# Shaping a minibinder against a bacterial Dabb family protein

Our target was a bacterial protein of the Dabb family, possibly a single domain of it.

Target sequence: MFIHNVYFWLAIGLDNEAIVAFEEGLESLCQSPPVKSGYYGTPADTHRDVVVNNYSYGMVLIFDDKAGQDAYQVGEVHQCFVAQHMSKWERVVVYDIQTQ

The site combined a helical surface with a neighboring patch of strands, and we approached it with a helical minibinder of 68 residues.

Starting design: SEEEEKEKAKLRPMIANLIKVIARRFGDEMEDEVKEFRKALKDNADDLEFLKALFKILMDILEDDIYV

Predicted structure:
Amino acid sequence: MFIHNVYFWLAIGLDNEAIVAFEEGLESLCQSPPVKSGYYGTPADTHRDVVVNNYSYGMVLIFDDKAGQDAYQVGEVHQCFVAQHMSKWERVVVYDIQTQ
Amino acid sequence: SEEEEKEKAKLRPMIANLIKVIARRFGDEMEDEVKEFRKALKDNADDLEFLKALFKILMDILEDDIYV
Repeated sequence: MFIHNVYFWLAIGLDNEAIVAFEEGLESLCQSPPVKSGYYGTPADTHRDVVVNNYSYGMVLIFDDKAGQDAYQVGEVHQCFVAQHMSKWERVVVYDIQTQ
Repeated sequence: SEEEEKEKAKLRPMIANLIKVIARRFGDEMEDEVKEFRKALKDNADDLEFLKALFKILMDILEDDIYV
């Protein structure tokens, strides 16, 4: 499988309407073809030196293979998400995992 | 067609937002390009194929920022 992990740091001062729209956007990405399984959320209440918990939202998308991720990246749902919401984040970190 | 009008109506605000993001991230470095992109959007707002091409150009400029 191919697992796409994305962590967003949102800009300070976004109003509630902008946050709600962003969350709806993440939900749409999670449900979009060819995503096999998608999840999003906020940092869990875990605190250790190795835990990064200062991001705003994390998203995990699971694909059958890299071709699925490539199709997602050029897909209409993804392009609309970026064009509509990109102004809302200041930082993004991505970890792509190829399962053994 | 009604389908084409919906697509144009969707593309115009998305293009405007992408131009705003480019202006914010690149500042003076792309000041002239931002002016040209805004003019191009205004002058070609009814041309679906032009809007699609402009959208792709703006997304390509933001390449690393859009890998979500």

The binder's first and third helices lay against the target's helical stretch from Q79 to S87. Its tail, I66, Y67 and V68, reached toward strand residues such as the target's H4, F8 and V94. Every structure and outcome here came from a computer prediction, and none was measured at the bench. A script chose the replacements, and each variant was built on, and compared with, the best design up to that point, the current lead.

## The tail and the outer surface

We began with V68L, at the binder's C-terminus. The valine had nestled among the target's V6, F8, F81, W89 and V92, while its backbone hydrogen-bonded to H4 and Y72.

The replacement was predicted to boost binding, and this variant became the current lead. Leucine kept F8, F81, W89 and the bond to Y72, but let the other contacts go. Its longer side chain may have fitted the aromatic rings better, although the contacts alone did not explain the gain.

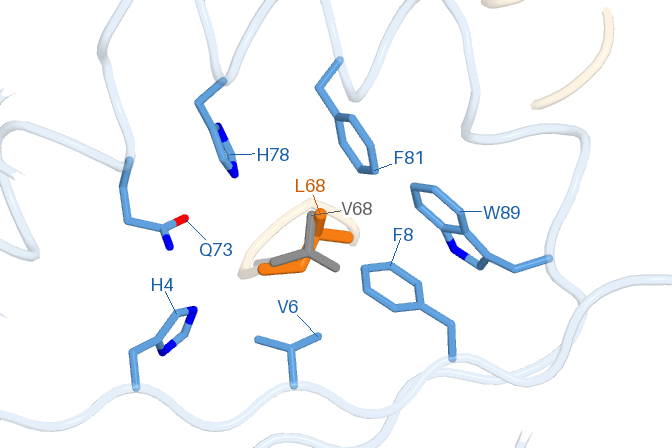
V68L near the target's H4, F8, F81 and W89, with the old side chain in gray, the new one in orange and target residues in blue. Each close-up shows one of several predicted models, with close polar atoms joined by dashes; the description keeps to bonds found in a majority of the models.

Next came I66L. The isoleucine had rested on the target's V82 and M86, with a backbone hydrogen bond to H78.

This variant came out behind in the prediction. Leucine kept all the same partners, and the binder's D65 even settled against M86. The two side chains differ in where they branch, so shape may have mattered, but no lost contact accounted for the result.

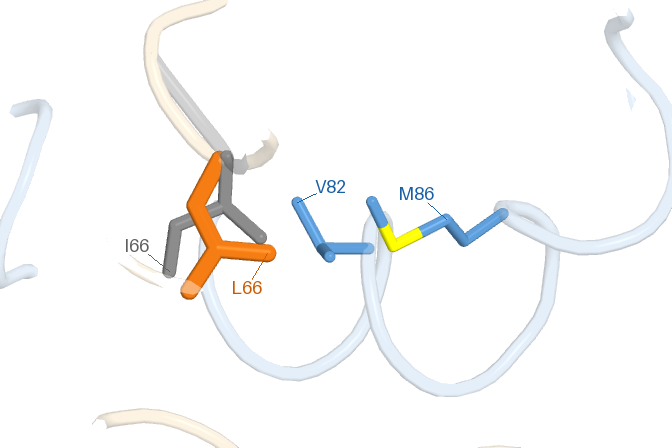
I66L beside the target's V82 and M86.

E2A/K6A/E36A removed charges from the binder's first and second helices, at positions with no lasting contact with the target.

Predicted binding was essentially unchanged, and the current lead stayed. The alanines made no steady contacts either, which suggested that these charges had little part in recognition.

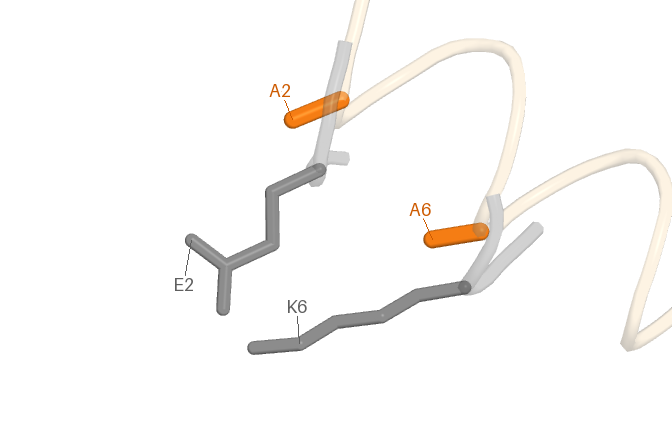
E2A and K6A, with no target residue close enough to be drawn.

Back in the tail, Y67V replaced a tyrosine that lay against the target's H4, Q73, V94 and D96 and hydrogen-bonded to Q69 and D96.

The prediction put this variant behind. Valine only grazed H4, Q73 and V94, and the hydrogen bonds disappeared, though the binder's L68 picked up the target's V6. This partly polar patch probably suited tyrosine because it offers both a broad ring and a hydroxyl at the far end.

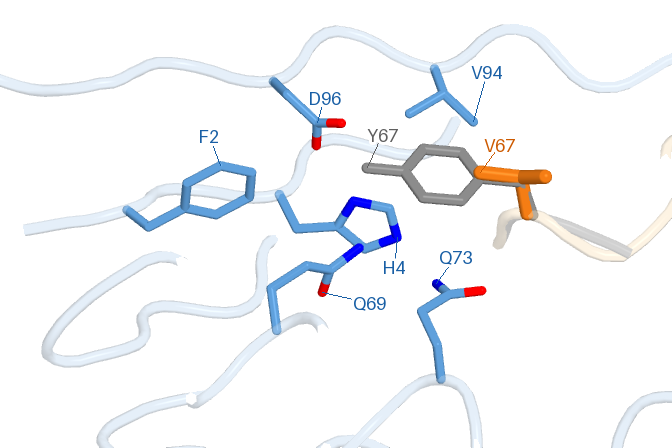
Y67V among the target's H4, Q69, Q73, V94 and D96.

## The helical face and the tail beside it

K20L/I66A paired a replacement in the first helix, where the lysine had just brushed the target's S87, with one at the isoleucine lying on V82 and M86.

Together they were predicted to boost binding, and both passed into the new lead. L20 had no steady partner. A66 kept V82 and the backbone bond to H78 but gave up M86, which the binder's R25 now touched. A small residue might have eased the tail's fit, but neither replacement was tested alone, so neither could take the credit.

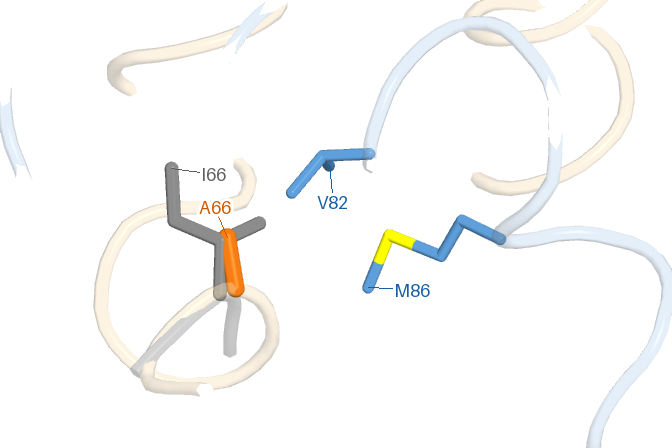
I66A beside the target's V82 and M86.

L18K changed a leucine in the first helix that sat against the target's A83.

Here the prediction was for sharply diminished binding. The model could no longer place the binder with confidence, so there were no new contacts to read. A plausible cause was the cost of burying a charge against an alanine, which offers nothing to replace the water a lysine gives up.

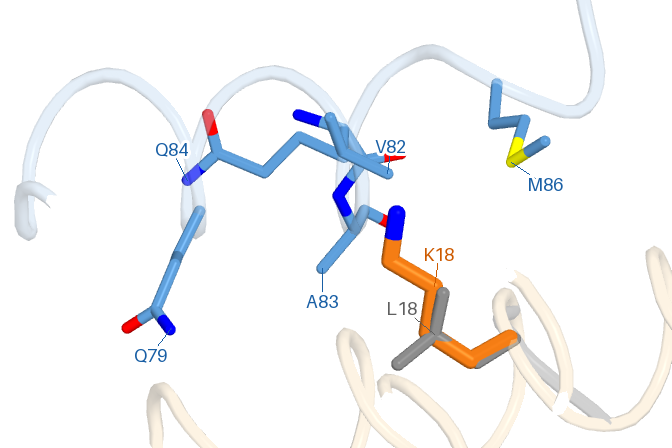
L18K laid onto the earlier design's pose, near the target's Q79, V82, A83, Q84 and M86.

A45P/L68V altered a loop alanine with no steady target contact, along with the terminal leucine. In the current lead, that leucine touched the target's F8, F81 and W89, and its backbone bonded to H4 and Y72.

The pair came out behind in the prediction. P45 stayed clear of the target, while valine regained V6 and V92 and added backbone bonds to Q73 and H78. A wider set of contacts had not made a better design. This agreed with the earlier preference for leucine, though the proline could also have contributed.

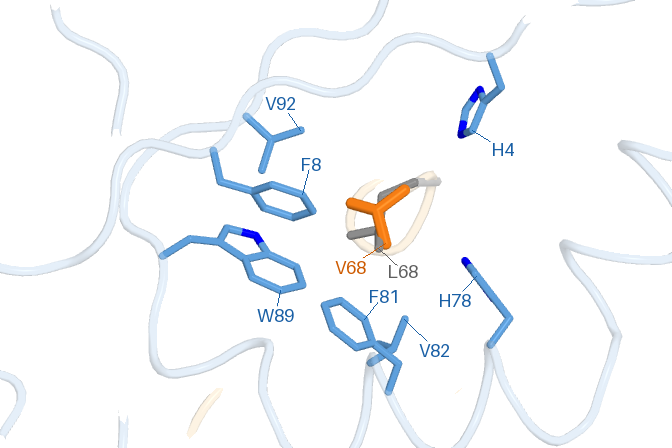
L68V among the target's H4, F8, H78, F81, W89 and V92.

N17Y/Y67L involved two hydrogen-bonding residues. The asparagine had bonded to the target's S87 and to the backbone of A83 and Q84, and the tyrosine to Q69 and D96.

This combination was predicted to diminish binding greatly, and no reliable placement emerged. Leucine has no hydroxyl, and a bulky tyrosine probably could not reproduce asparagine's short-range bonds. Either replacement, or both, could have been responsible.

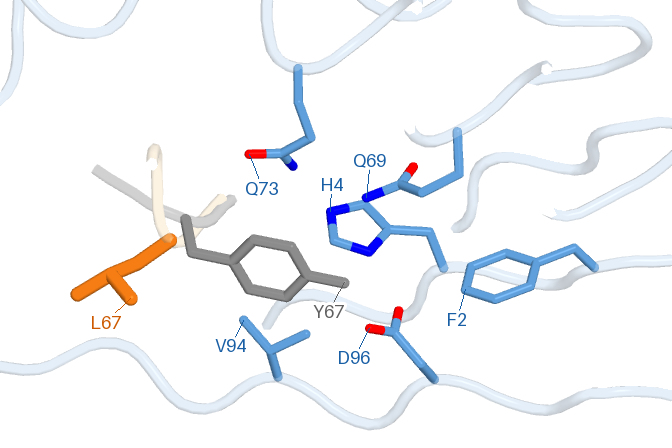
Y67L near the target's H4, Q69, Q73, V94 and D96.

M14K/M59Q/A66D touched both binding helices and the tail. M14 had covered the target's C80, A83 and Q84, M59 had lain on Q79 and V82, and A66 had met V82 and H78.

The variant fell far behind in the prediction, with the binder's position left uncertain. Putting charged or polar groups on this largely nonpolar face likely spoiled its packing, but the individual effects could not be separated.

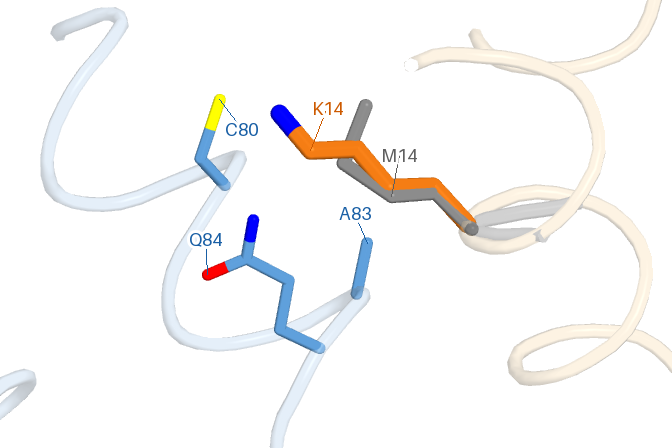
M14K laid onto the earlier design's pose, near the target's C80, A83 and Q84.

## The terminal pocket, its rim and more distant positions

D65Y/L68V changed an aspartate that skimmed the target's M86, together with the leucine against F8, F81 and W89.

The prediction came out about level, so neither replacement was kept. Y65 lightly touched M86 and W89, valine again reached V6 and V92, and the binder's R25 lost M86. The tyrosine might have offset a cost from the valine, though its contacts were faint.

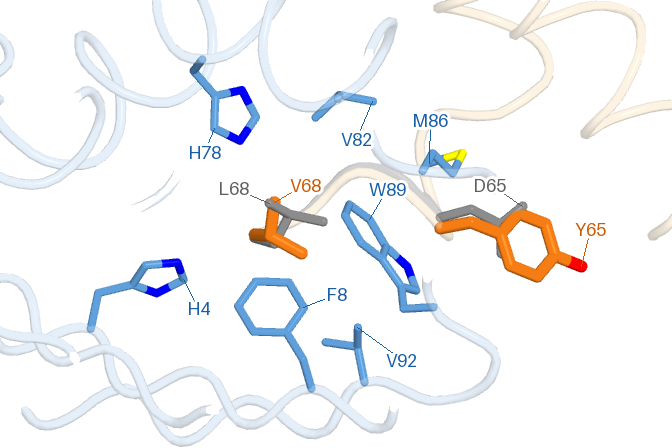
D65Y/L68V near the target's H4, F8, M86, W89 and V92.

R38E reversed a charge on the binder's second helix, where the arginine had no regular partner on the target.

It made no appreciable difference to predicted binding and was not carried forward. The glutamate found no partner either, as expected for a position outside the interface.

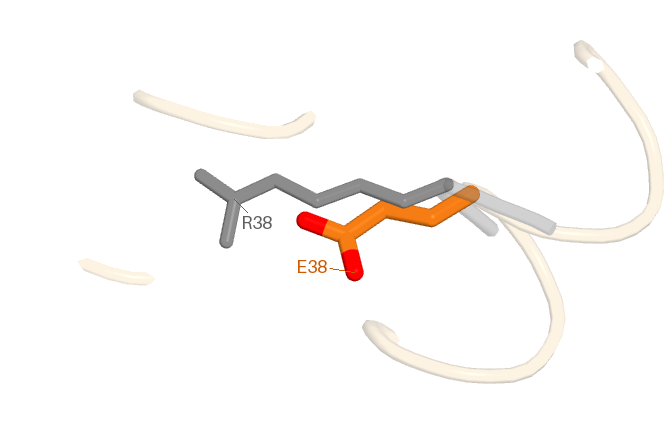
R38E, with no target residue close enough to be drawn.

D46N/L68V combined a replacement at a loop aspartate, which had no steady target contact, with valine in place of the leucine in the aromatic pocket.

The prediction placed this variant a long way behind. N46 made no lasting contact, and valine added its familiar V6 and V92. Nothing at the interface explained a drop of that size.

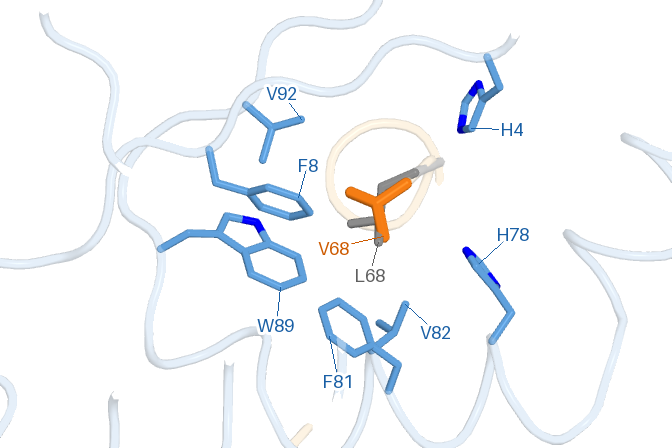
L68V among the target's H4, F8, F81, W89 and V92.

Then L68V was tried alone, taking away the leucine that touched the target's F8, F81 and W89.

By itself it was predicted to diminish binding, despite adding V6, V92 and backbone bonds to Q73 and H78. So leucine was favored in this background too. The loss resembled that of A45P/L68V but was smaller than that of D46N/L68V. By inference, the proline had mattered little, while D46N had added a cost, perhaps by disturbing the binder's own loop.

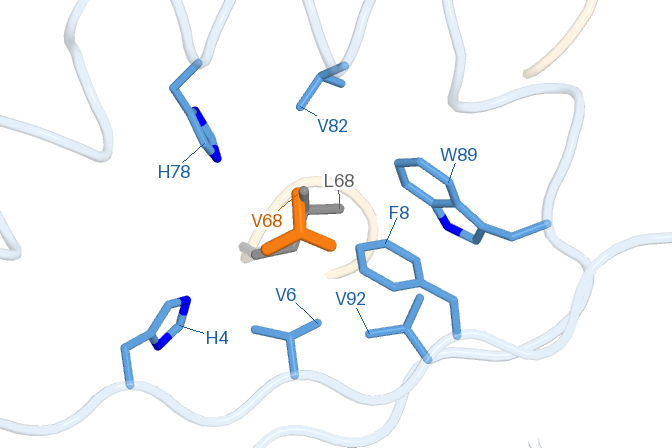
L68V near the target's H4, V6, F8, W89 and V92.

R25I/D65Y/L68V revisited the same region. The arginine had leaned on the target's M86, the aspartate had only brushed it, and the leucine had occupied the pocket.

This variant came out ahead in the prediction, and all its replacements entered the current lead. I25 and Y65 made only glancing contact with M86, valine took up its usual partners, and the binder's R24 gained a hydrogen bond to the backbone of S87.

Since D65Y/L68V had been level, R25I appeared to make the difference in this combination. Removing a charge beside the methionine may have helped, or the helix may have seated differently.

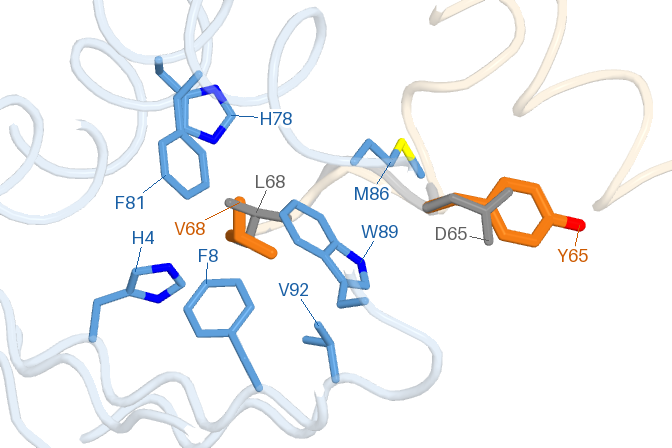
D65Y and L68V near the target's H4, F8, F81, M86, W89 and V92.

## The strand patch and the helical face

Y65I/Y67N replaced the tyrosine at the edge of the target's M86 and the tyrosine bonded to Q69 and D96.

The pair was predicted to diminish binding severely. I65 sat more firmly on M86, but N67 merely grazed H4, Q73, H78 and V94 and lost the hydrogen bonds. In light of Y67V, position 67 was the likelier cause, since asparagine is polar but lacks tyrosine's reach and surface. A contribution from Y65I remained possible.

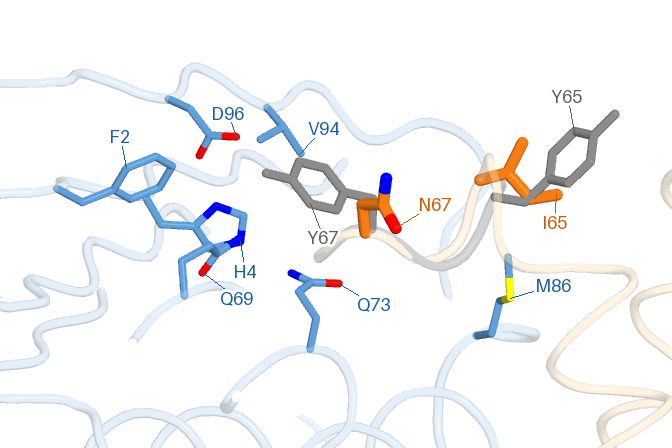
Y65I/Y67N near the target's H4, Q69, Q73, M86, V94 and D96.

L18Y returned to the leucine facing the target's A83.

In the prediction, it trailed the current lead by a wide margin. The tyrosine spread over V82, A83 and M86, and the binder's Y65 gained contacts with M86 and W89, including a bond to the W89 backbone. However, the binder's M14 lost C80 and Q84, and its F55 lost A83. The larger ring seemed to have pushed its neighbors off the target.

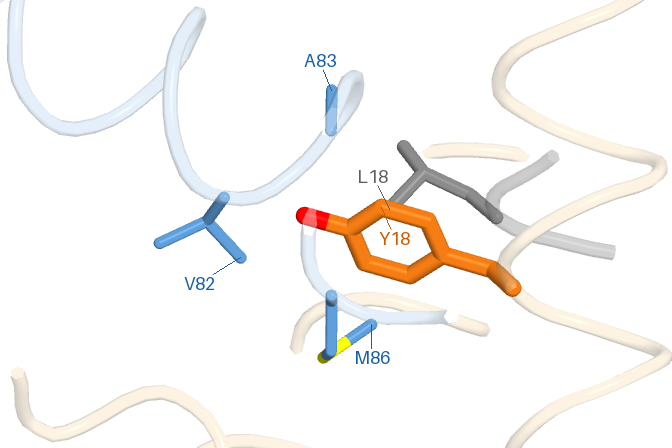
L18Y against the target's V82, A83 and M86.

V21M/V68I enlarged two valines, one resting on the target's M86 and S87, the other in the terminal pocket.

Predicted binding held about steady, and the current lead remained. M21 kept the same partners and I68 added H78 and V82, while the binder's R24 lost its bond to S87. Both positions may have had room to spare, or a gain and a loss may have canceled.

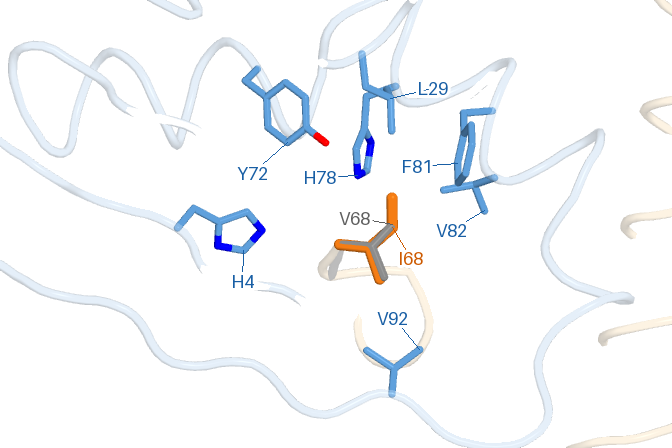
V68I among the target's H4, Y72, H78, F81, V82 and V92.

L18F put a ring without a hydroxyl in place of the leucine on the target's A83.

This variant came out far behind in the prediction. Phenylalanine kept A83 and added V82, so lost contacts offered no explanation. Taken with the lysine and tyrosine results, it suggested that the position needed leucine's size and shape as well as its nonpolar character.

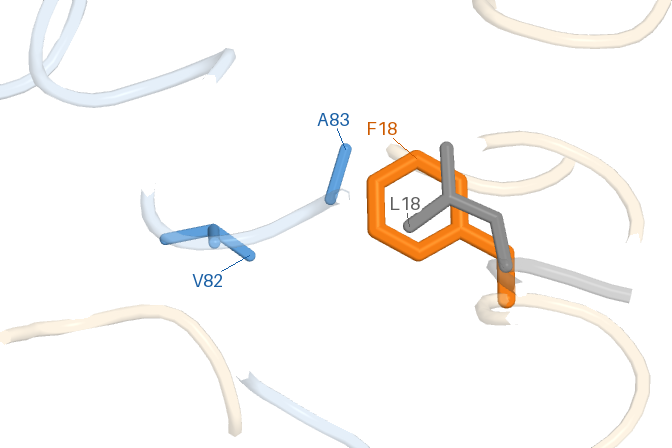
L18F against the target's V82 and A83.

## What this target wants

The best design overall was the R25I/D65Y/L68V variant. It differed from the start by K20L/R25I/D65Y/I66A, with position 68 back at valine. It came out far ahead of the starting design in the prediction, and its interface was modelled with confidence.

Final design: SEEEEKEKAKLRPMIANLILVIARIFGDEMEDEVKEFRKALKDNADDLEFLKALFKILMDILEDYAYV

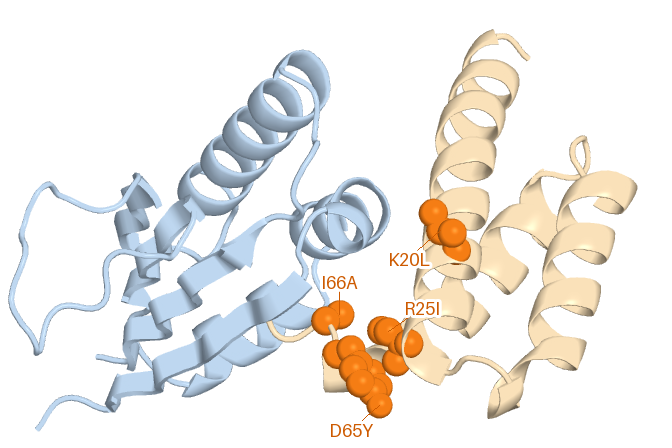
The whole final complex, with the target in pale blue, the binder in pale orange and the side chains that differ from the start as orange spheres.

On the helical face, the predictions favored leucine at binder position 18, against the target's A83. Around it, the binder's M14, V21, F55, M59 and L62 supplied nonpolar packing, while N17 and R24 hydrogen-bonded at A83 and S87. These neighbors were changed only in combinations or not at all, so their individual worth was less certain.

In the tail, the predictions favored tyrosine at 67, spanning the target's H4 and V94 and bonding to Q69 and D96. Position 68 suited a branched nonpolar side chain among F8, F81 and W89. Leucine beat valine in direct comparisons, although valine served in the best combination. Alanine was enough at 66, and isoleucine at 25 appeared to help alongside Y65 and V68.

The predictions argued against lysine or an aromatic ring at 18, smaller side chains at 67, leucine at 66, several polar replacements at once on the nonpolar face, and probably asparagine at 46. Changing the charges at 2, 6, 36 and 38 mattered little. Above all, added contacts did not reliably boost predicted binding, and the fit of each side chain seemed to count for more.